# Reshaping an antibody interface against TusA

The starting design was an antibody Fv whose heavy chain (HC) lay across helices and loops of the bacterial sulfurtransferase TusA, while its light chain (LC) met the target's N-terminal region.

Target: MADQTLDTKGMNCPLPILKAKKALRSVPTGGTLEVLATDPGAVKDFAAFCRQTGNELLESNEHGGVYSFLIKHTA

Starting design: VH: QVQLVQSGAEVKKPGSSVKVSCKASGGSSTYGVISWVRQAPGQGLEYLGWISYLSLYAKYNEKFKGRVTITADKSTSTAYMELSSLRSEDTAVYYCARSVATEDDDLTYGAYWGQGTMVTVSS VL: DVVMTQSPLSLPVTLGQPASISCRSSQSLVDIDGDNLLYWFQQRPGQSPRRLIYKASNRASGVPDRFSGSGSGTDFTLKISRVEAEDVGVYYCMQSKHFPFTFGQGTKLEIK

Co-folded model of the target and the binder:
Amino acid sequence: MADQTLDTKGMNCPLPILKAKKALRSVPTGGTLEVLATDPGAVKDFAAFCRQTGNELLESNEHGGVYSFLIKHTA
Amino acid sequence: QVQLVQSGAEVKKPGSSVKVSCKASGGSSTYGVISWVRQAPGQGLEYLGWISYLSLYAKYNEKFKGRVTITADKSTSTAYMELSSLRSEDTAVYYCARSVATEDDDLTYGAYWGQGTMVTVSS
Amino acid sequence: DVVMTQSPLSLPVTLGQPASISCRSSQSLVDIDGDNLLYWFQQRPGQSPRRLIYKASNRASGVPDRFSGSGSGTDFTLKISRVEAEDVGVYYCMQSKHFPFTFGQGTKLEIK
């Protein structure tokens, strides 16, 4: 489904945000990035990141202690 | 070129609270983390927690659970650490420290440190 | 909590001679990208800590090249190739892989 998947499990916030920012550079406009994280702070961080950068947060889910975010590169 | 300026020294009685401020000047803090670290007299460094400027999410060392609160005000570039139910063992210099993002969009901790705030807890 | 153990705790050194400080962690500090999340800080007398080394071997901006870091996994070393008078102070390692971040006990470097 996503054009690229980024695994940040085990990383402390806000490091997943910085990795996602870098990964979006290689995702074309209109494309999608999936990010996996285990720090619960990622939920607030990715919501704020997408709001601040203008990228669209399509999904924000949690299953078994793993958070997944689907981001559309719109900026 | 980032400077962190902390509020002045405080003398407190046991059972009271203290709130230390840390104002950043220069540089962007959008993706930054402000950490709080303390050092009892003649002792080593102990990590209290940190706050993300992006989301204002704070994370605490469980050792201080229920006694420490870390907040920030983006509009003034100021972070705060409040420690409640003070004990004599809380006498220490309290430092704030700031992360920096590297050229590879990676986060590194402890790039800039405030001057420290001495908190003395005595009856 | 990850225990960080430094040795020696006291390090008297003759000016101009090398110095070496060891730091061992109770758990691996290697992250998913292969980086070692280990830092070295210097605290001169009466001053705030100053970062010397990040991610085990990277020298921070403005730090003299006589300081170098090495190691991986659980065993790390800070070296000073030629000790100068301004190097007097306490040196701490810190890990940033496991929360809460933890410091070693400190190594006090003195000129003898």
């Amino acid at each position: 489904m996503a054009d690229q998947t980024l695994d940040t499990k085990g990383m402390n916030c806000p490091l997943p945000i910085l990795k996602a920012k870098k990964a979006l550079r290689s995702v074309p406009t209109g494309g999608t990035l999936e990010v996996l994280a285990t720090d619960p702070g990622a939920v607030k961080d990715f919501a704020a990141f997408c709001r601040q950068t203008g990228n669209e947060l399509l999904e924000s889910n949690e299953h078994g202690g793993v958070y997944s975010f689907l981001i559309k590169h719109t900026a | 070129q980032v400077q962190l300026v902390q509020s002045g020294a405080e003398v407190k009685k046991p059972g009271s609270s203290v709130k230390v401020s840390c104002k950043a000047s220069g540089g962007s803090s959008t993706y930054g983390v402000i950490s709080w670290v303390r050092q009892a007299p003649g002792q080593g460094l102990e990590y209290l927690g940190w706050i993300s400027y992006l989301s204002l999410y704070a994370k605490y060392n469980e050792k201080f659970k229920g006694r420490v609160t870390i907040t920030a005000d983006k509009s003034t570039s100021t972070a705060y650490m409040e420690l409640s139910s003070l004990r004599s063992e809380d006498t220490a210099v309290y430092y704030c420290a700031r992360s920096v993002a590297t050229e590879d969009d990676d986060l590194t901790y402890g790039a800039y440190w405030g001057q420290g705030t001495m908190v003395t807890v005595s009856s | 909590d990850v225990v960080m153990t430094q040795s020696p705790l006291s390090l008297p050194v003759t000016l101009g001679q090398p110095a070496s400080i060891s730091c061992r962690s109770s758990q691996s500090l290697v992250d998913i990208d292969g980086d070692n999340l280990l830092y070295w800080f210097q605290q001169r007398p009466g001053q705030s800590p100053r970062r010397l080394i990040y991610k085990a071997s990277n020298r921070a901006s403005g730090v003299p090249d006589r300081f170098s870091g090495s190691g991986s996994g659980t065993d790390f070393t800070l070296k000073i190739s030629r000790v100068e008078a301004e190097d007097v102070g306490v040196y701490y390692c810190m890990q940033s892989k496991h929360f809460p971040f933890t410091f070693g006990q400190g190594t006090k470097l003195e000129i003898k």

Numbering is sequential along each chain. HC Tyr31 and Leu54 covered a hydrophobic patch around target Ile17 and Phe49, and HC Ser52 and Ser55 hydrogen-bonded to target Asp45. HC Val33, HC Trp50, LC Lys97 and LC Phe101 gathered around the target's Asn12–Pro14 loop. Salt bridges joined HC Lys59 to target Asp39 and LC Asp33 to target Lys19.

Structures and outcomes alike were computed rather than measured, with each effect judged by comparing predicted interfaces. Every trial was built on and compared with the best design so far, called the reference.

## 1. HC Thr102Asp

This CDR-H3 mutation was predicted to be harmless but no improvement, so the starting design remained the reference. Neither threonine nor aspartate made lasting contact with TusA.

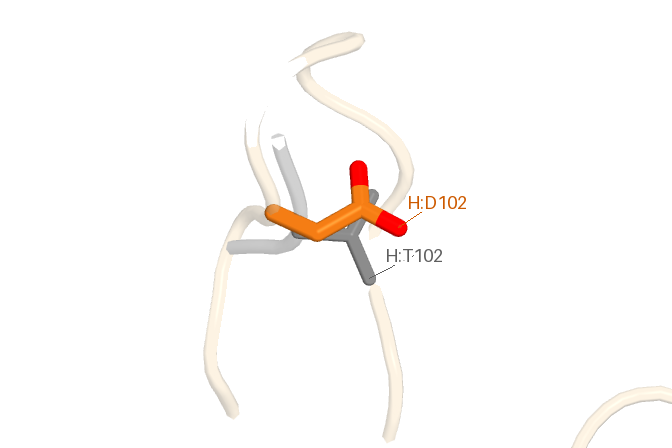
HC Thr102Asp, with the old side chain gray and the new one orange; target residues, blue in close-ups, are too distant to appear here. Here and below, any dashes link polar atoms that lie close in one sampled model; a bond that most other predictions lack is treated as absent in the text.

## 2. HC Ala101Asn and LC Leu37Gln

Together these mutations were expected to help, and both were kept. HC Asn101 rested against target Leu18 as alanine had, while LC Gln37 grazed target Leu15, which leucine had not steadily reached. HC Val33 also gained contact with target Cys13, and HC Tyr57 with target Pro40. The interface may have settled more snugly, though neither mutation can be credited alone.

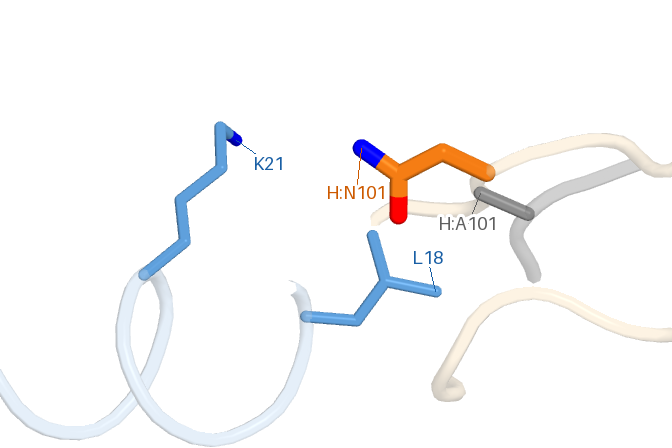
HC Ala101Asn beside target Leu18 and Lys21.

## 3. HC Thr102Asp

On the updated reference, HC Thr102Asp was predicted to be helpful and was carried forward. The position still had no steady partner, but CDR-H3 changed its footing: HC Leu107 left target Pro14 and Leu18, and HC Thr108 settled against target Pro14 and Leu15. The benefit was probably indirect, and apparently depended on one or both mutations from trial 2.

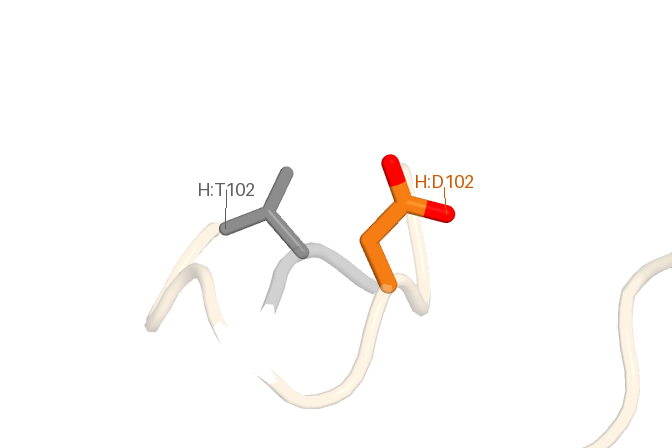
HC Thr102Asp, with no target residue near enough to draw.

## 4. LC Lys97Leu

Leucine at this CDR-L3 position was predicted to be very damaging and was rejected. The backbone hydrogen bond to target Asn12 survived, but HC Thr108 lost its packing and HC Leu107 returned to target Pro14 and Leu18. Lysine may have supported the arrangement of neighbouring loops, since its direct contact did not explain the loss.

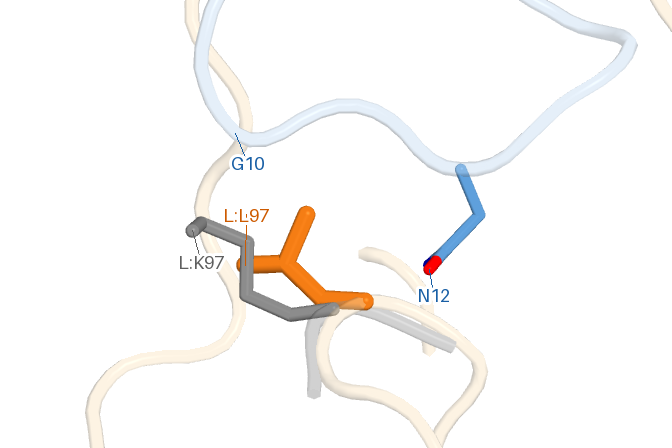
LC Lys97Leu near target Gly10 and Asn12.

## 5. HC Leu54Met and HC Asn101Ser

The pair was predicted to destabilize the complex, and the reference stood. HC Met54 kept target Ala48 and Phe49 but lost leucine's contacts with target Ile17 and Asp45. HC Ser101 lay against target Leu18, which asparagine by then only brushed. Branched leucine plausibly filled the patch between the helices better than flexible methionine, although the mutations were not separated.

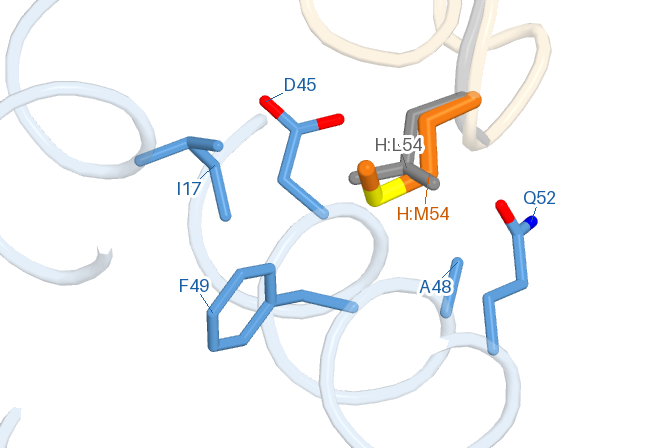
HC Leu54Met among target Ile17, Asp45, Ala48, Phe49 and Gln52.

## 6. HC Ser52Arg and HC Tyr109Asn

This combination was expected to hurt badly and was dropped. HC Arg52 replaced serine's hydrogen bond with salt bridges to target Asp39 and Asp45, and also reached target Cys13 and Gly41. However, HC Asn109 gave up tyrosine's hydrogen bond to the target Cys13 backbone and its packing against target Pro14. HC Tyr57 and Thr108 lost contacts too. Removing the ring, crowding in an arginine, or both may have outweighed the new charge pairs.

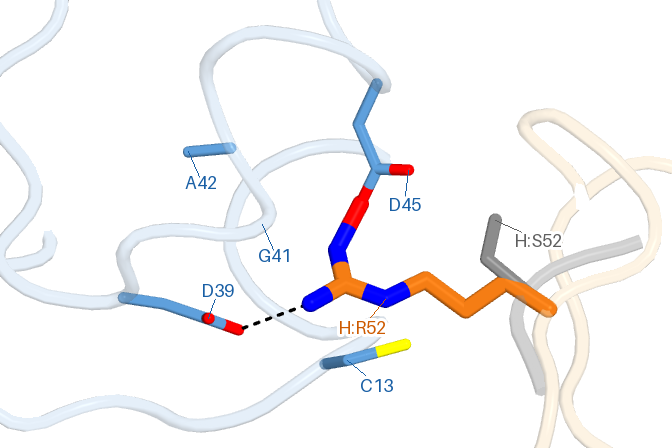
HC Ser52Arg with target Cys13, Asp39, Gly41, Ala42 and Asp45.

## 7. HC Ile34Val

Trimming this CDR-H1 side chain was predicted to be neutral, and isoleucine stayed. Neither residue engaged the target consistently, so there was no interface packing to lose.

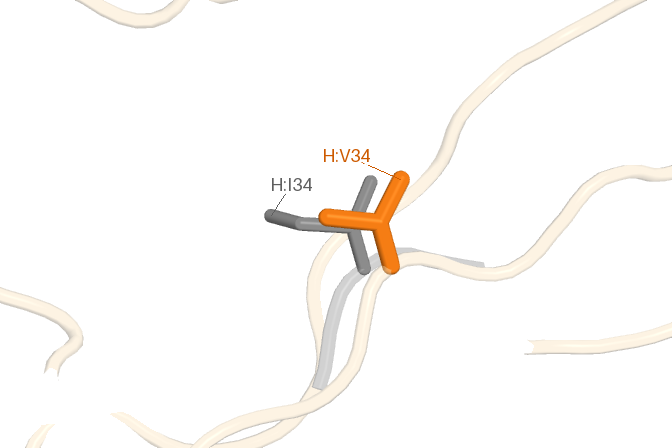
HC Ile34Val, with no target residue within drawing range.

## 8. HC Ile34Val and LC Lys97Leu

Combined, these mutations were predicted to be severely harmful and were discarded. HC Val34 stayed off the target, and LC Leu97 kept the backbone bond to target Asn12. HC Thr108 again lost its contacts, and HC Tyr109 slipped off target Pro14. Gains elsewhere, including salt bridges from HC Lys59 to target Asp39 and HC Asp105 to target Lys21, did not compensate. Trials 4 and 7 pointed to LC Lys97Leu as the cause.

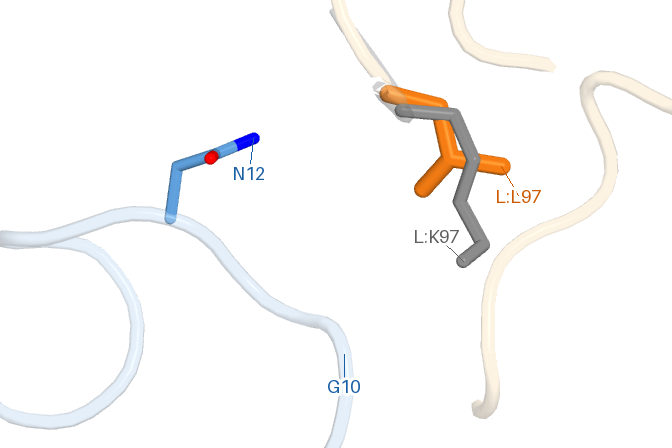
LC Lys97Leu alongside target Gly10 and Asn12.

## 9. HC Leu107Ser

Serine here was predicted to be advantageous and entered the reference. Leucine had only skimmed target Leu18, and serine made no regular contact. A small polar residue may suit a loop position with little to bury, but the contacts offered no direct explanation.

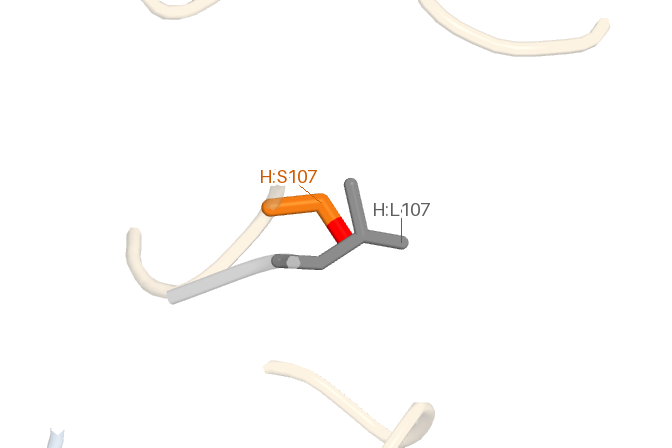
HC Leu107Ser, with no target residue close enough to show.

## 10. HC Tyr57Ser and HC Tyr109Met

Replacing both tyrosines was expected to hurt, so both stayed. HC Tyr57 had lain over target Gly41 and Lys44, whereas serine scarcely reached the latter. HC Met109 lost the hold on target Cys13 and Pro14. HC Glu103 and Asp106 gained contacts, including a salt bridge from the aspartate to target Lys19, but these apparently could not replace the broad aromatic surfaces.

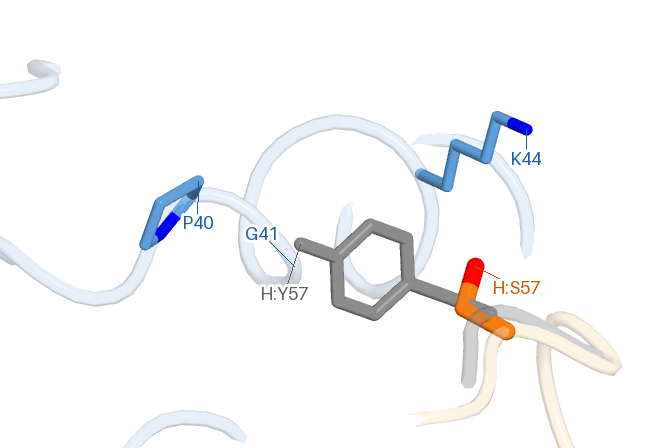
HC Tyr57Ser next to target Pro40, Gly41 and Lys44.

## 11. HC Leu54Trp and LC Gln37Trp

The tryptophans were predicted to destabilize the complex greatly and were not kept. HC Trp54 retained target Ile17, Asp45 and Ala48 but lost Phe49 and Gln52, while LC Trp37 met target Leu15 more fully than glutamine had. Either ring may have been too bulky for its site.

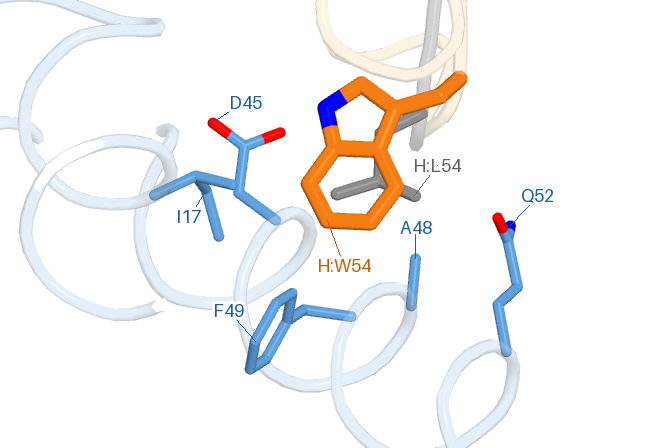
HC Leu54Trp among target Ile17, Asp45, Ala48, Phe49 and Gln52.

## 12. HC Asp105Ser and HC Ser107Asp

This swap was predicted to be tolerated without benefit, leaving the reference unchanged. HC Ser105 lost aspartate's salt bridge to target Lys22 and most of its contact with target Leu18, and HC Asp107, like serine, found no partner. Perhaps the loop's overall charge, which was preserved, mattered more than that particular bridge.

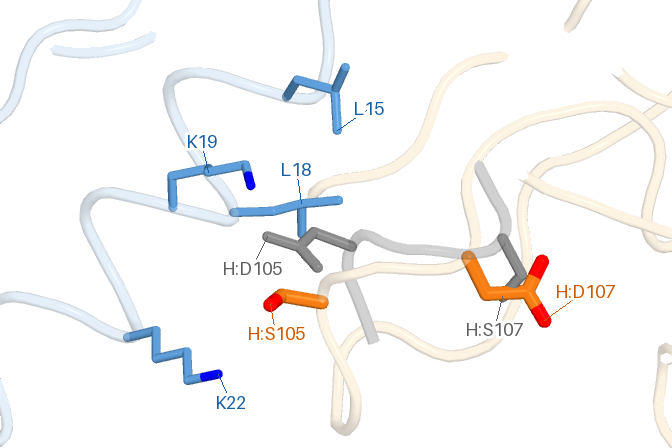
HC Asp105Ser and Ser107Asp with target Leu15, Leu18, Lys19 and Lys22.

## 13. HC Val33Ile

Isoleucine was expected neither to help nor to hurt, and was not adopted. It sat against target Cys13 and Pro14 just as valine did, while HC Tyr109 added a hydrogen bond to the target Asn12 backbone. The site seemed to have room for a slightly larger aliphatic group.

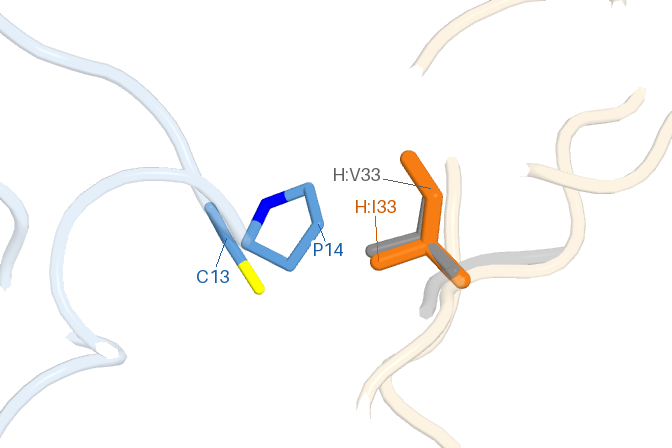
HC Val33Ile beside target Cys13 and Pro14.

## 14. HC Val33Lys

Lysine at the same position was predicted to be harmful, so valine remained. It kept the contacts with target Cys13 and Pro14 and even hydrogen-bonded to that cysteine's backbone. Placing a charge in this largely nonpolar spot probably cost more than the bond repaid.

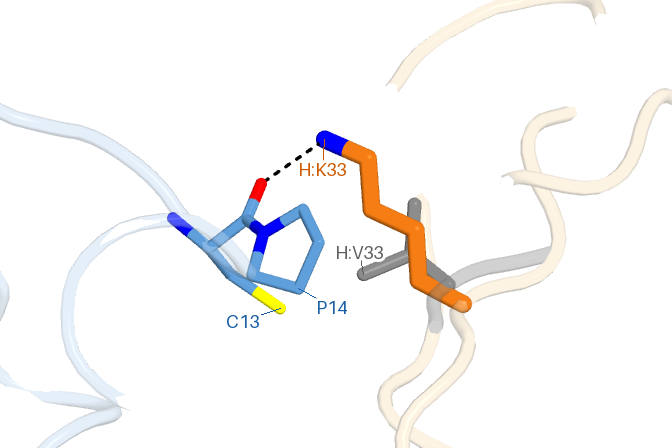
HC Val33Lys beside target Cys13 and Pro14.

## 15. LC Ile32Asp

This CDR-L1 mutation was predicted to be damaging and was set aside. Isoleucine had leaned against target Asp7, whereas aspartate brought a negative charge close to that carboxylate, likely trading packing for repulsion.

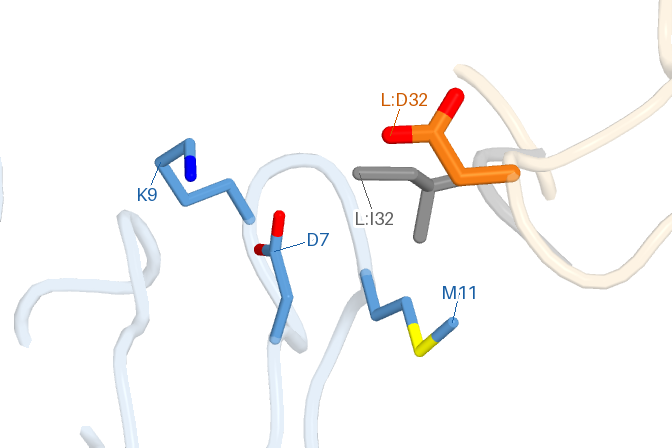
LC Ile32Asp near target Asp7, Lys9 and Met11.

## 16. HC Trp50Val and HC Val100Asp

These mutations were predicted to stabilize the complex, and both were kept. HC Val50 gave up tryptophan's contact with target Cys13, and HC position 100 had no steady contact before or after. Meanwhile, HC Lys59 gained a hydrogen bond to target Asn12 and recovered its salt bridge to target Asp39, which had lapsed in the reference. Removing the large ring may have made room for the lysine, but neither mutation was tested alone.

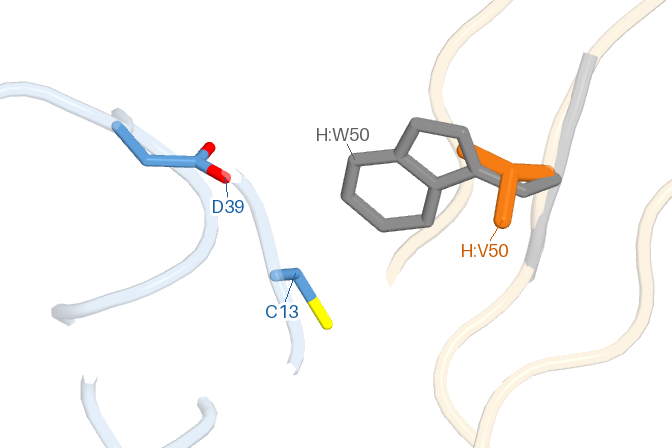
HC Trp50Val with target Cys13 and Asp39.

## The final design

Trial 16 gave the best design, carrying HC Trp50Val, Val100Asp, Ala101Asn, Thr102Asp and Leu107Ser, plus LC Leu37Gln. The set was predicted to be highly advantageous over the start, and the interface was modelled with confidence.

Final design: VH: QVQLVQSGAEVKKPGSSVKVSCKASGGSSTYGVISWVRQAPGQGLEYLGVISYLSLYAKYNEKFKGRVTITADKSTSTAYMELSSLRSEDTAVYYCARSDNDEDDDSTYGAYWGQGTMVTVSS VL: DVVMTQSPLSLPVTLGQPASISCRSSQSLVDIDGDNQLYWFQQRPGQSPRRLIYKASNRASGVPDRFSGSGSGTDFTLKISRVEAEDVGVYYCMQSKHFPFTFGQGTKLEIK

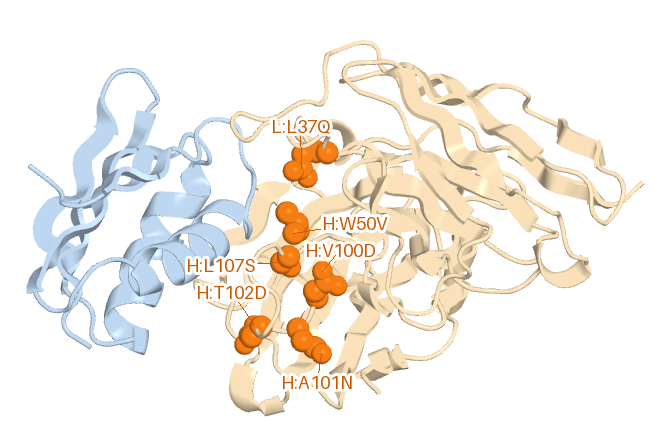
The final complex, with the target pale blue, the binder pale orange and side chains that differ from the start as orange spheres.

## What TusA wants from a binder

The predictions favored keeping the central contacts. On the target's Ile17–Phe49 patch, that meant aromatic HC Tyr31 and medium-sized, branched HC Leu54, with the small hydroxyl-bearing HC Ser52 and Ser55 at target Asp45 and HC Tyr57 over target Gly41. The target's Asn12–Pro14 loop was best served by valine or isoleucine at HC 33, tyrosine at HC 109, lysine at LC 97 and the unaltered LC Phe101. Opposite charges completed the fit: HC Lys59 faced target Asp39, while LC Asp33 and an acidic CDR-H3 faced target Lys19 and Lys22.

Every predicted gain included a more polar residue in CDR-H3, at a position with little direct contact. The clearest things to avoid were lysine at HC 33, an acid at LC 32 and leucine at LC 97. Paired mutations also argued against enlarging HC 52 or LC 37, replacing HC Leu54, or removing the tyrosines at HC 57 and 109, even when new contacts appeared in exchange.